Biochemist: This site on a bacterial cupin domain-containing protein mixes hydrophobic strands with arginines and polar loops. How does an antibody cover the greasy parts while accommodating the charges?

The target sequence is: MSEQPLIDPSQENILSLANETQFAPNGIVSRTLFRTAAARVVLFGFAEGQELSEHTSTSQALIQILSGECDFSLAGTPHRLKAGDLLYMPPGLAHAVKATQPFSMLLTLFKPEGASRDNSRPTPAPLPAEDR

The starting antibody Fv is: VH: QVQLQQSGPRLVRPSQTLSLTCAISGDSIDTEDNVWSWIRQSPSRGLEWLGRTEYVLIPTNDYAVSVKSRITVNPDTSRNQFTLQLNSVTPEDTALYYCARDRFLSDFFDIWGQGTLVTVSS VL: QSALTQPASVSGSPGQSITISCTGTSSVPVSLDYVSWYQQHPDKAPKVLLYEVNKRASGVSSRFSGSKSGNTASLTISGLQAEDQADYHCSSVDEYGNFVFGGGTKLTVL

This is the structural model for those sequences.
Amino acid sequence: MSEQPLIDPSQENILSLANETQFAPNGIVSRTLFRTAAARVVLFGFAEGQELSEHTSTSQALIQILSGECDFSLAGTPHRLKAGDLLYMPPGLAHAVKATQPFSMLLTLFKPEGASRDNSRPTPAPLPAEDR
Amino acid sequence: QVQLQQSGPRLVRPSQTLSLTCAISGDSIDTEDNVWSWIRQSPSRGLEWLGRTEYVLIPTNDYAVSVKSRITVNPDTSRNQFTLQLNSVTPEDTALYYCARDRFLSDFFDIWGQGTLVTVSS
Amino acid sequence: QSALTQPASVSGSPGQSITISCTGTSSVPVSLDYVSWYQQHPDKAPKVLLYEVNKRASGVSSRFSGSKSGNTASLTISGLQAEDQADYHCSSVDEYGNFVFGGGTKLTVL
């Protein structure tokens, strides 16, 4: 994976998410559709049995399941999701995912309104933009 | 304190692969919002961003158009480092190579490695 | 052929103010809202001075300030000191979030 985002932001774009989704044997394929300073939109194809261990993010996330089926654990509680489901995750929510069959999803990440760019929260400060 | 320590060979023959490593201390490569880049500097082109890796659930990479057919950036969580591989090098790839960190919303490089001068010649 | 144009050199005497410009070219759309500035002394890595046009990096003197107008961002160094002699680079992002750098400006302190 290693190409420019699929959307050219200088003009209107129409994409088939089904046609753009890629799968790899025993792997996860991601393709960036759109990346700016404020947001990322990424298309994923998971092979059956692939999983991501529990983690958190400082971004808000919207996940649309486009095809197939998966288990999402949210704060330790499992949820079965299938094509057509939408999941919203607030910042800091612990989550994990496991493909119960090959599945695809669209992930939209964006920062909470009012988030500091200089990262001046209680974690260490960067030099004009850091801390955690 | 976050530090980036570079390593790799300083002389590479034309047509071979340039490989450099950037080891991270004081931070984790897979921390959300961290973006890890390679940048090079030469007298004729100045500073030139080559590509990045960041974790959006899994490693997600972006590469400059000028090198995208030849470049790979690989994160390694077990060693807390990331690598640059640039294939099929020519003398025009002779440059001082830096690794650097930026943050998702910041869009500037706050931490830089020490630099590695790589010469591509026979 | 950078998407950002800087003068090749500027000079000033101790105590004076100098300004370094960074102008977007029309060939590659670049957001000047995200301009950052780096100072680089000989044989050293660049060090960030400013980000988002006018926000100072931690520990950076208030002698360094930034602004933008139209398609040009500017770094101003007031109270020029001998240690300010260095190369200065501007940077921003294109519409794909990829970084671009200006060609750099050599500042000579007389």

Structural biologist: We can follow it swap by swap. However plausible, these structures and binding effects are computed, not measured. H: and L: mark the antibody's heavy and light chains, each numbered sequentially, and target residues have no prefix. Each round starts from the best design so far, the template.

Biochemist: What happens with H:R52G + L:G97R?

Structural biologist: H:Arg52 lies against Arg35 despite their like charges, and L:Gly97 grazes the same residue. The pair is predicted to diminish binding. No reliable bound arrangement emerges, so contacts cannot explain the result.

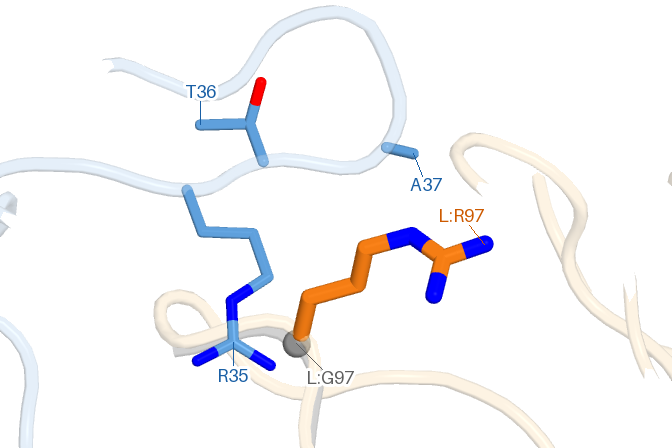
L:G97R beside Arg35, Thr36 and Ala37, with the old residue gray, the new one orange and target residues blue. The close-ups each come from a single predicted structure, whose polar contacts are dashed; the text follows the consensus of the predictions, so the two can differ.

Biochemist: And H:D110A + L:E95L?

Structural biologist: H:Asp110 has no consistent target contact, while L:Glu95 rests on Pro9, near negatively charged Asp8. Predicted affinity increases, and both swaps enter the template. H:Ala110 sits against Asn119 and Ser120, and L:Leu95 covers Pro9 and Ser10. Relieved charge repulsion and added packing may both contribute.

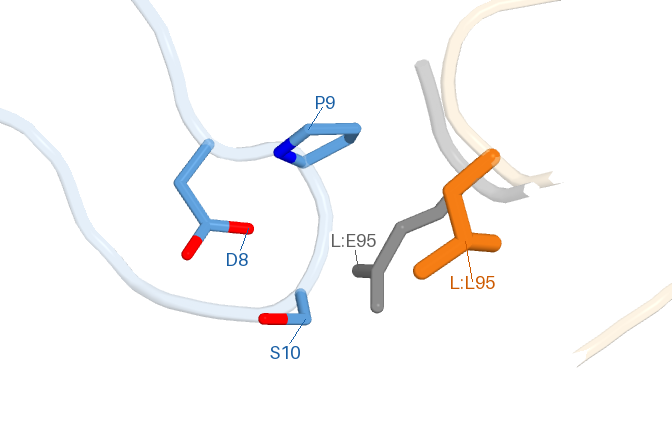
L:E95L beside Asp8, Pro9 and Ser10.

Biochemist: How about H:F108S + L:Y96D?

Structural biologist: H:Phe108 contacts Asp118 and Asn119, hydrogen-bonding to the latter through its backbone. L:Tyr96 hydrogen-bonds to Gln4 and covers Pro5 and Pro9. Predicted binding is reduced. H:Ser108 keeps the backbone bond and adds another to Asn119, but L:Asp96 retains only Pro9. Aromatic rings stack well on prolines, so lost packing probably outweighs the added bond.

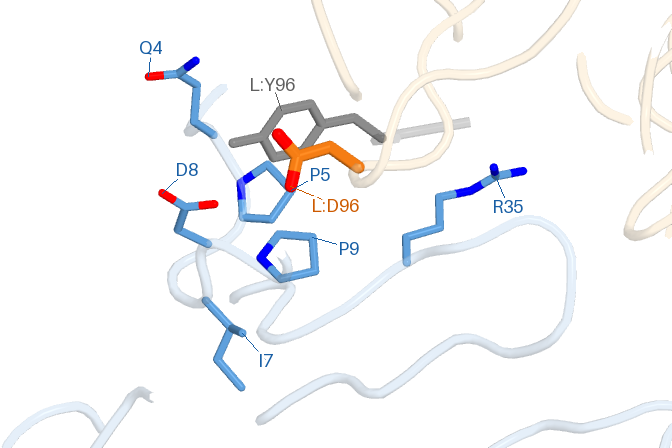
L:Y96D near Gln4, Pro5, Asp8 and Pro9.

Biochemist: What does H:E32Q + L:G97A do?

Structural biologist: H:Glu32 touches and hydrogen-bonds to His55, while L:Gly97 only brushes Arg35. The modelled interface improves, and both swaps are kept. H:Gln32 lies along His55, Thr56 and Ser57, and L:Ala97 reaches Thr36. The neutral amide and extra methyl group may give a closer fit, though their contributions cannot be separated.

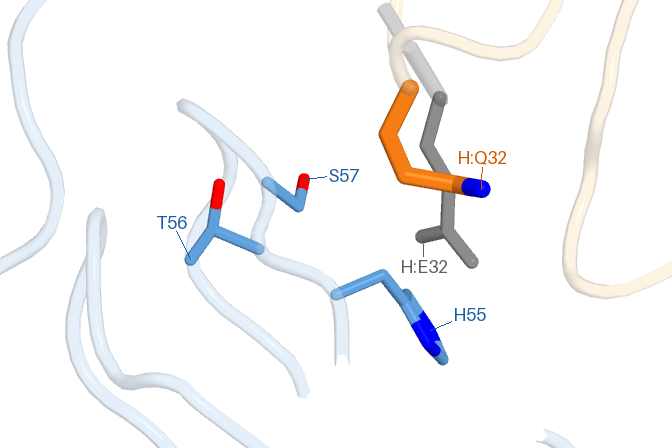
H:E32Q beside His55, Thr56 and Ser57.

Biochemist: What comes of H:Q32E + H:F108P?

Structural biologist: H:Gln32 spans His55 to Ser57, and H:Phe108 engages Asp118 and Asn119. Predicted affinity decreases. H:Glu32 regains its bond to His55 but leaves Thr56, and H:Pro108 makes no lasting contact. Proline lacks a backbone NH and restricts loop shape, either of which could cost the bond to Asn119.

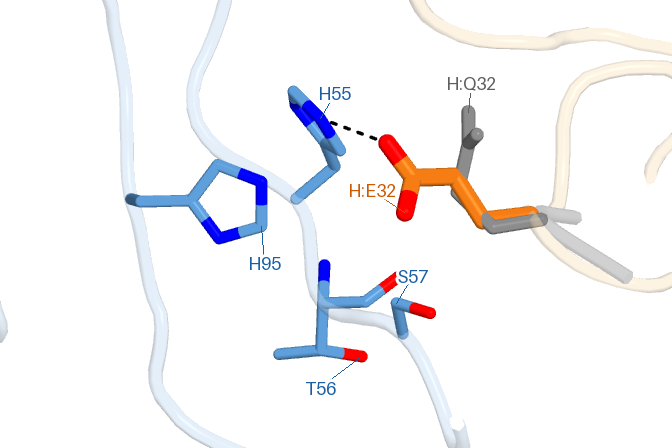
H:Q32E with His55, Thr56, Ser57 and His95.

Biochemist: And L:Y51V + L:Y96A?

Structural biologist: L:Tyr51, in the framework, leans on Arg117 and Asp118, while L:Tyr96 meets Gln4, Pro5 and Pro9. The modelled interface deteriorates sharply. L:Val51 loses touch with the target, and L:Ala96 merely skims Pro9 and Arg35. These small side chains apparently cannot replace the reach and surface of the rings.

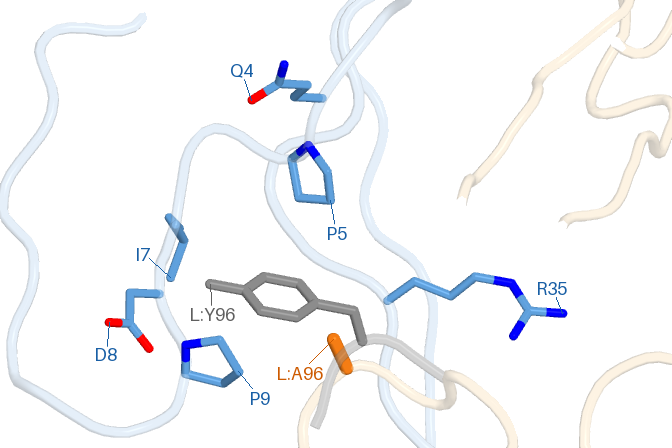
L:Y96A near Gln4, Pro5, Pro9 and Arg35.

Biochemist: How does L:Y34I + L:V93N fare?

Structural biologist: L:Tyr34 rests on Ala37, which L:Val93 just brushes. This round is predicted to be deleterious. L:Ile34 still meets Ala37, L:Asn93 has no stable partner on the target, and some contacts even appear elsewhere. The contacts do not explain this loss.

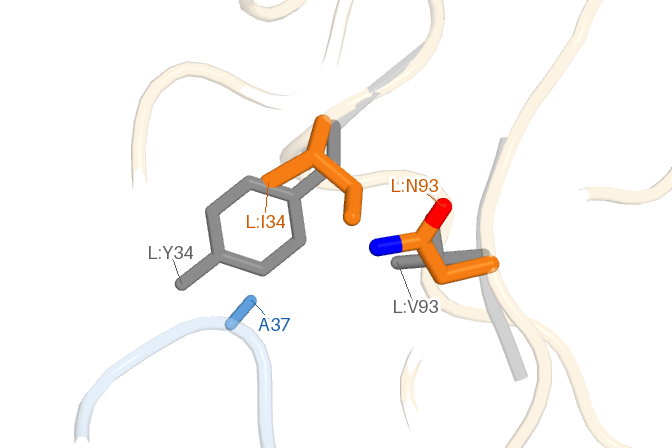
L:Y34I + L:V93N around Ala37.

Biochemist: What about H:A110L + L:L95Y?

Structural biologist: H:Ala110 touches Asn119 and Ser120, and L:Leu95 touches Pro9 and Ser10. Predicted binding is greatly reduced. L:Tyr95 keeps the same partners, but H:Leu110 loses Ser120, and nearby heavy-chain residues lose contacts with Ala37, Ala39 and Asp118. The added bulk may displace their loop, CDR-H3.

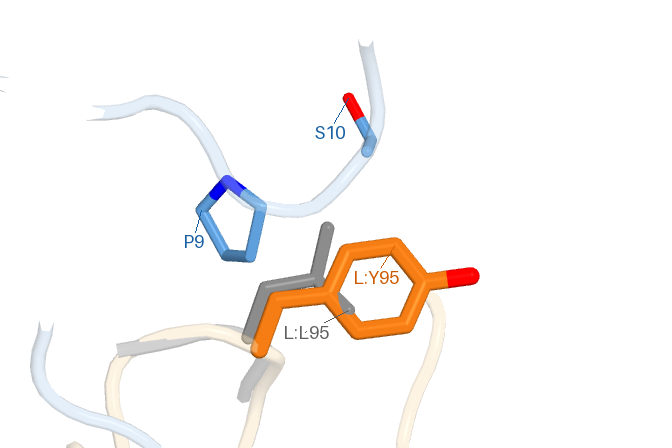
L:L95Y beside Pro9 and Ser10.

Biochemist: What follows from H:R103Q + H:L105F?

Structural biologist: H:Arg103 touches Asn119 and hydrogen-bonds to Thr123 and the Arg121 backbone. H:Leu105 contacts Ala37, Ala38, Phe110 and Lys111, and its backbone bonds to Arg117. The pair is predicted to boost binding and joins the template. H:Gln103 hydrogen-bonds to Arg117 and still touches Asn119, while H:Phe105 nestles among Ala38, Ala39, Leu109, Phe110 and Lys111. H:Val2 and H:Asp27 gain Pro122, though H:Gln32 leaves His55 and Thr56. Plausibly, the ring fills the nonpolar patch better, and a neutral amide approaches Arg117 more easily than another arginine can.

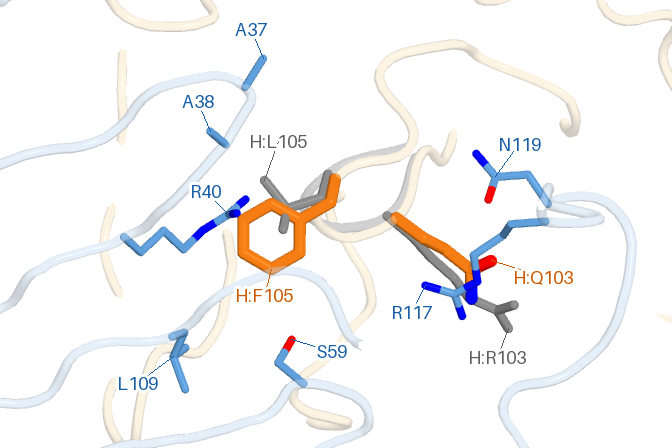
H:R103Q + H:L105F among Ala38, Leu109, Arg117 and Asn119.

Biochemist: And H:Q103N + H:F105Y, at the same positions?

Structural biologist: H:Gln103 holds Arg117, and H:Phe105 occupies that patch around Ala38 and Leu109. Predicted affinity decreases steeply. The shorter H:Asn103 hardly reaches Arg117 or Asn119. H:Tyr105 relocates, hydrogen-bonding to Thr58 and Ser59 and touching Pro112, Ala115 and Arg117. Its hydroxyl may draw the ring toward polar partners at the expense of hydrophobic packing.

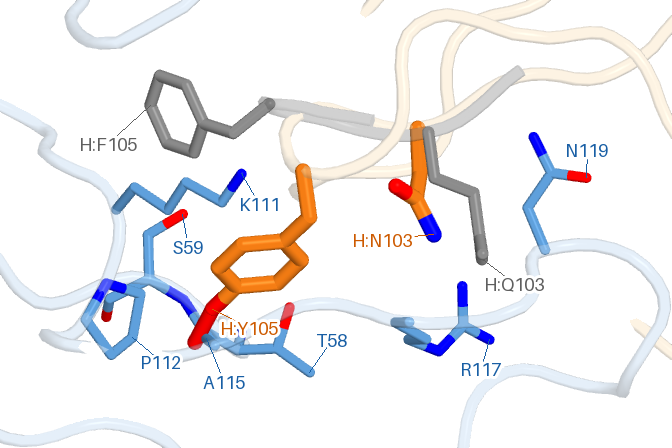
H:Q103N + H:F105Y near Thr58, Ser59, Arg117 and Asn119.

Biochemist: What is the effect of H:Q32L + H:R101H?

Structural biologist: H:Gln32 rests on Ser57, and H:Arg101 hydrogen-bonds to the backbones of Asn119 and Arg121. The modelled interface deteriorates. H:Leu32 keeps Ser57, but H:His101 makes no persistent contact, and contacts with Pro122 and Thr123 are lost elsewhere. Histidine is probably too short to replace arginine here.

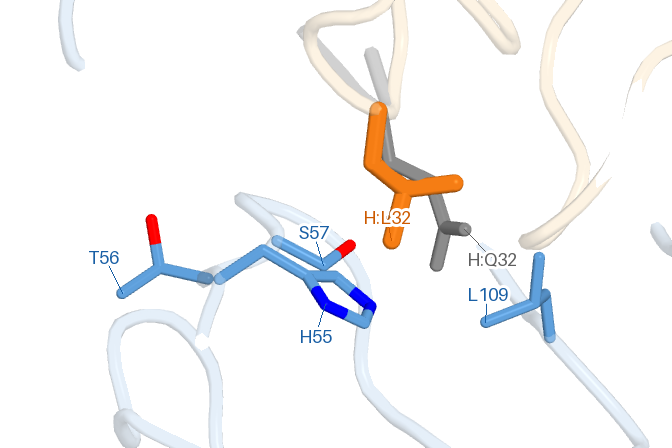
H:Q32L with His55, Thr56, Ser57 and Leu109.

Biochemist: How about H:V56L + H:F108P?

Structural biologist: H:Val56 sits on Val42 in a target strand, while H:Phe108 touches Asn119 and bonds to it through the backbone. This round is predicted to be strongly deleterious. H:Leu56 reaches Arg40 as well as Val42, but H:Pro108 disengages and the antibody shifts on the target. Proline may again disturb its loop, though the larger leucine could share responsibility.

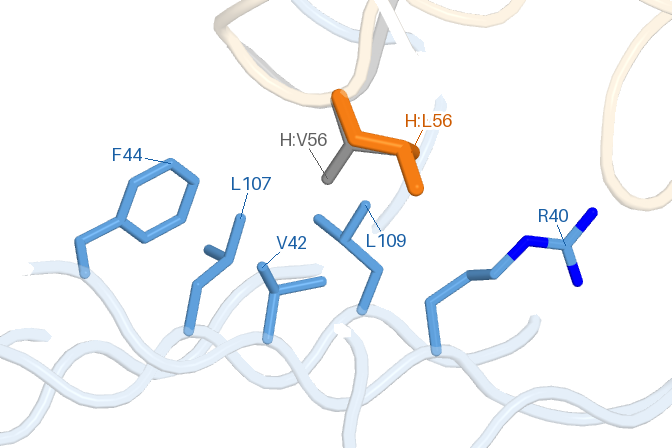
H:V56L among Arg40, Val42, Phe44, Leu107 and Leu109.

Biochemist: And H:R52K + H:S106R?

Structural biologist: H:Arg52 lies against Arg35. H:Ser106 touches Arg117, and its backbone bonds to Asn119. Predicted binding is reduced. H:Lys52 sits near Arg35 and Arg40 without the former packing, H:Arg106 finds no steady partner, and the antibody moves. Repulsion from the target's arginines is a reasonable suspect.

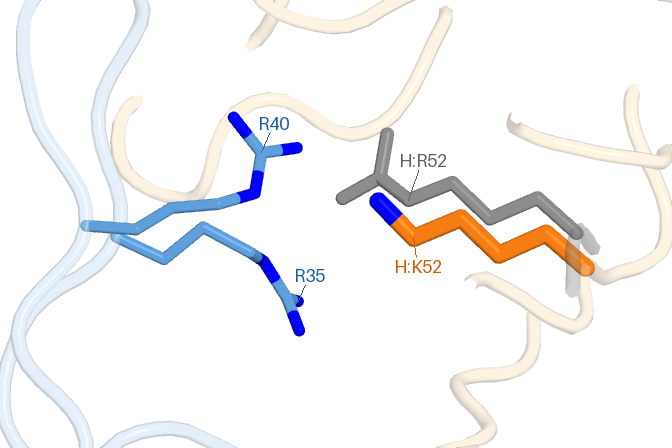
H:R52K beside Arg35 and Arg40.

Biochemist: What does H:Q103R + H:F108P give?

Structural biologist: H:Gln103 hydrogen-bonds to Arg117, and the H:Phe108 backbone to Asn119. The swaps are predicted to diminish binding. Neither new residue keeps a regular contact, and the binding orientation changes. Arginine does contact the target in earlier templates, so its detachment may reflect a loop reshaped by proline.

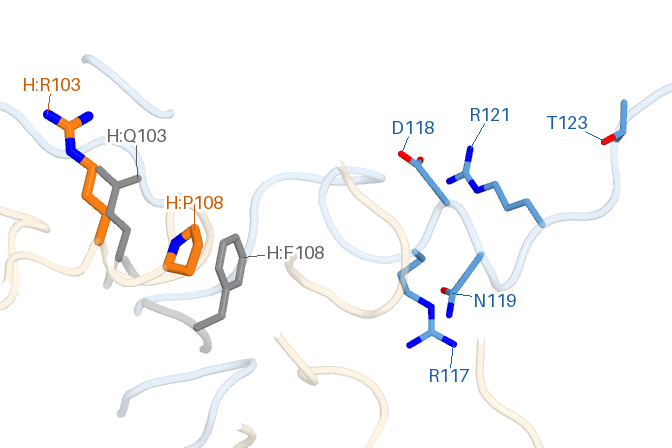
H:Q103R + H:F108P near Arg117, Asp118, Asn119 and Arg121.

Biochemist: What happens with H:V35L + L:A97F?

Structural biologist: H:Val35 grazes Arg35 and Arg40, and L:Ala97 rests on Thr36. Predicted affinity decreases greatly. H:Leu35 remains marginal, while L:Phe97 spreads over Arg35, Thr36 and Ala37. Despite some gains elsewhere, H:Arg52 loses its packing against Arg35, and H:Asp33 its salt bridge to Arg117. The larger side chains may create contacts by disturbing more useful ones.

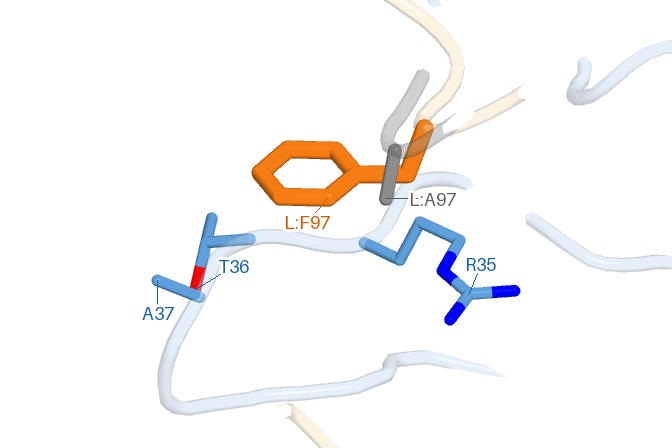
L:A97F beside Arg35, Thr36 and Ala37.

Biochemist: Which design comes out best overall?

Structural biologist: The one carrying H:E32Q + H:R103Q + H:L105F + H:D110A + L:E95L + L:G97A. Its predicted binding is greatly improved over the start, and its interface is modelled with confidence.

Its sequence is: VH: QVQLQQSGPRLVRPSQTLSLTCAISGDSIDTQDNVWSWIRQSPSRGLEWLGRTEYVLIPTNDYAVSVKSRITVNPDTSRNQFTLQLNSVTPEDTALYYCARDQFFSDFFAIWGQGTLVTVSS VL: QSALTQPASVSGSPGQSITISCTGTSSVPVSLDYVSWYQQHPDKAPKVLLYEVNKRASGVSSRFSGSKSGNTASLTISGLQAEDQADYHCSSVDLYANFVFGGGTKLTVL

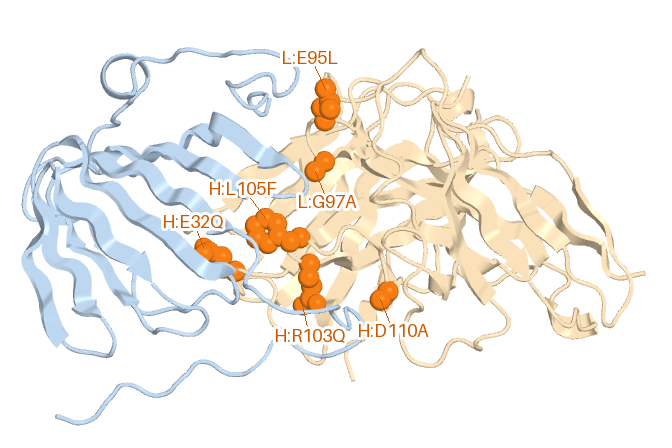
The whole final complex, with the target pale blue, the antibody pale orange and side chains that differ from the start as orange spheres.

Biochemist: So what does this target want from a binder?

Structural biologist: Every round pairs two swaps, so preferences at single positions are inferences. In CDR-H3, the predictions favor a nonpolar ring at H:105 against Ala38 and Leu109, glutamine at H:103 reaching Arg117, and a long hydrogen-bond donor at H:101. They also favor phenylalanine at H:108 and a small, neutral residue at H:110, both beside Asn119.

On the light chain, they favor leucine at L:95 near Pro9, tyrosine at L:96 over the prolines, alanine at L:97 and tyrosine at L:51. Elsewhere, H:Gln32 suits the loop around Ser57. H:Leu57 and H:Ile58 cover the hydrophobic surface around Phe44, while H:Glu54 pairs with Arg35 and Arg40, and H:Asp33 with Arg117, although no round tests these residues.

The predictions disfavor designs with proline at H:108, trimmed interface tyrosines, added arginine at H:106 or L:97, or bulky residues at H:110 or L:97. Extra hydrogen bonds are no guarantee of better predicted binding when they come at the cost of aromatic packing.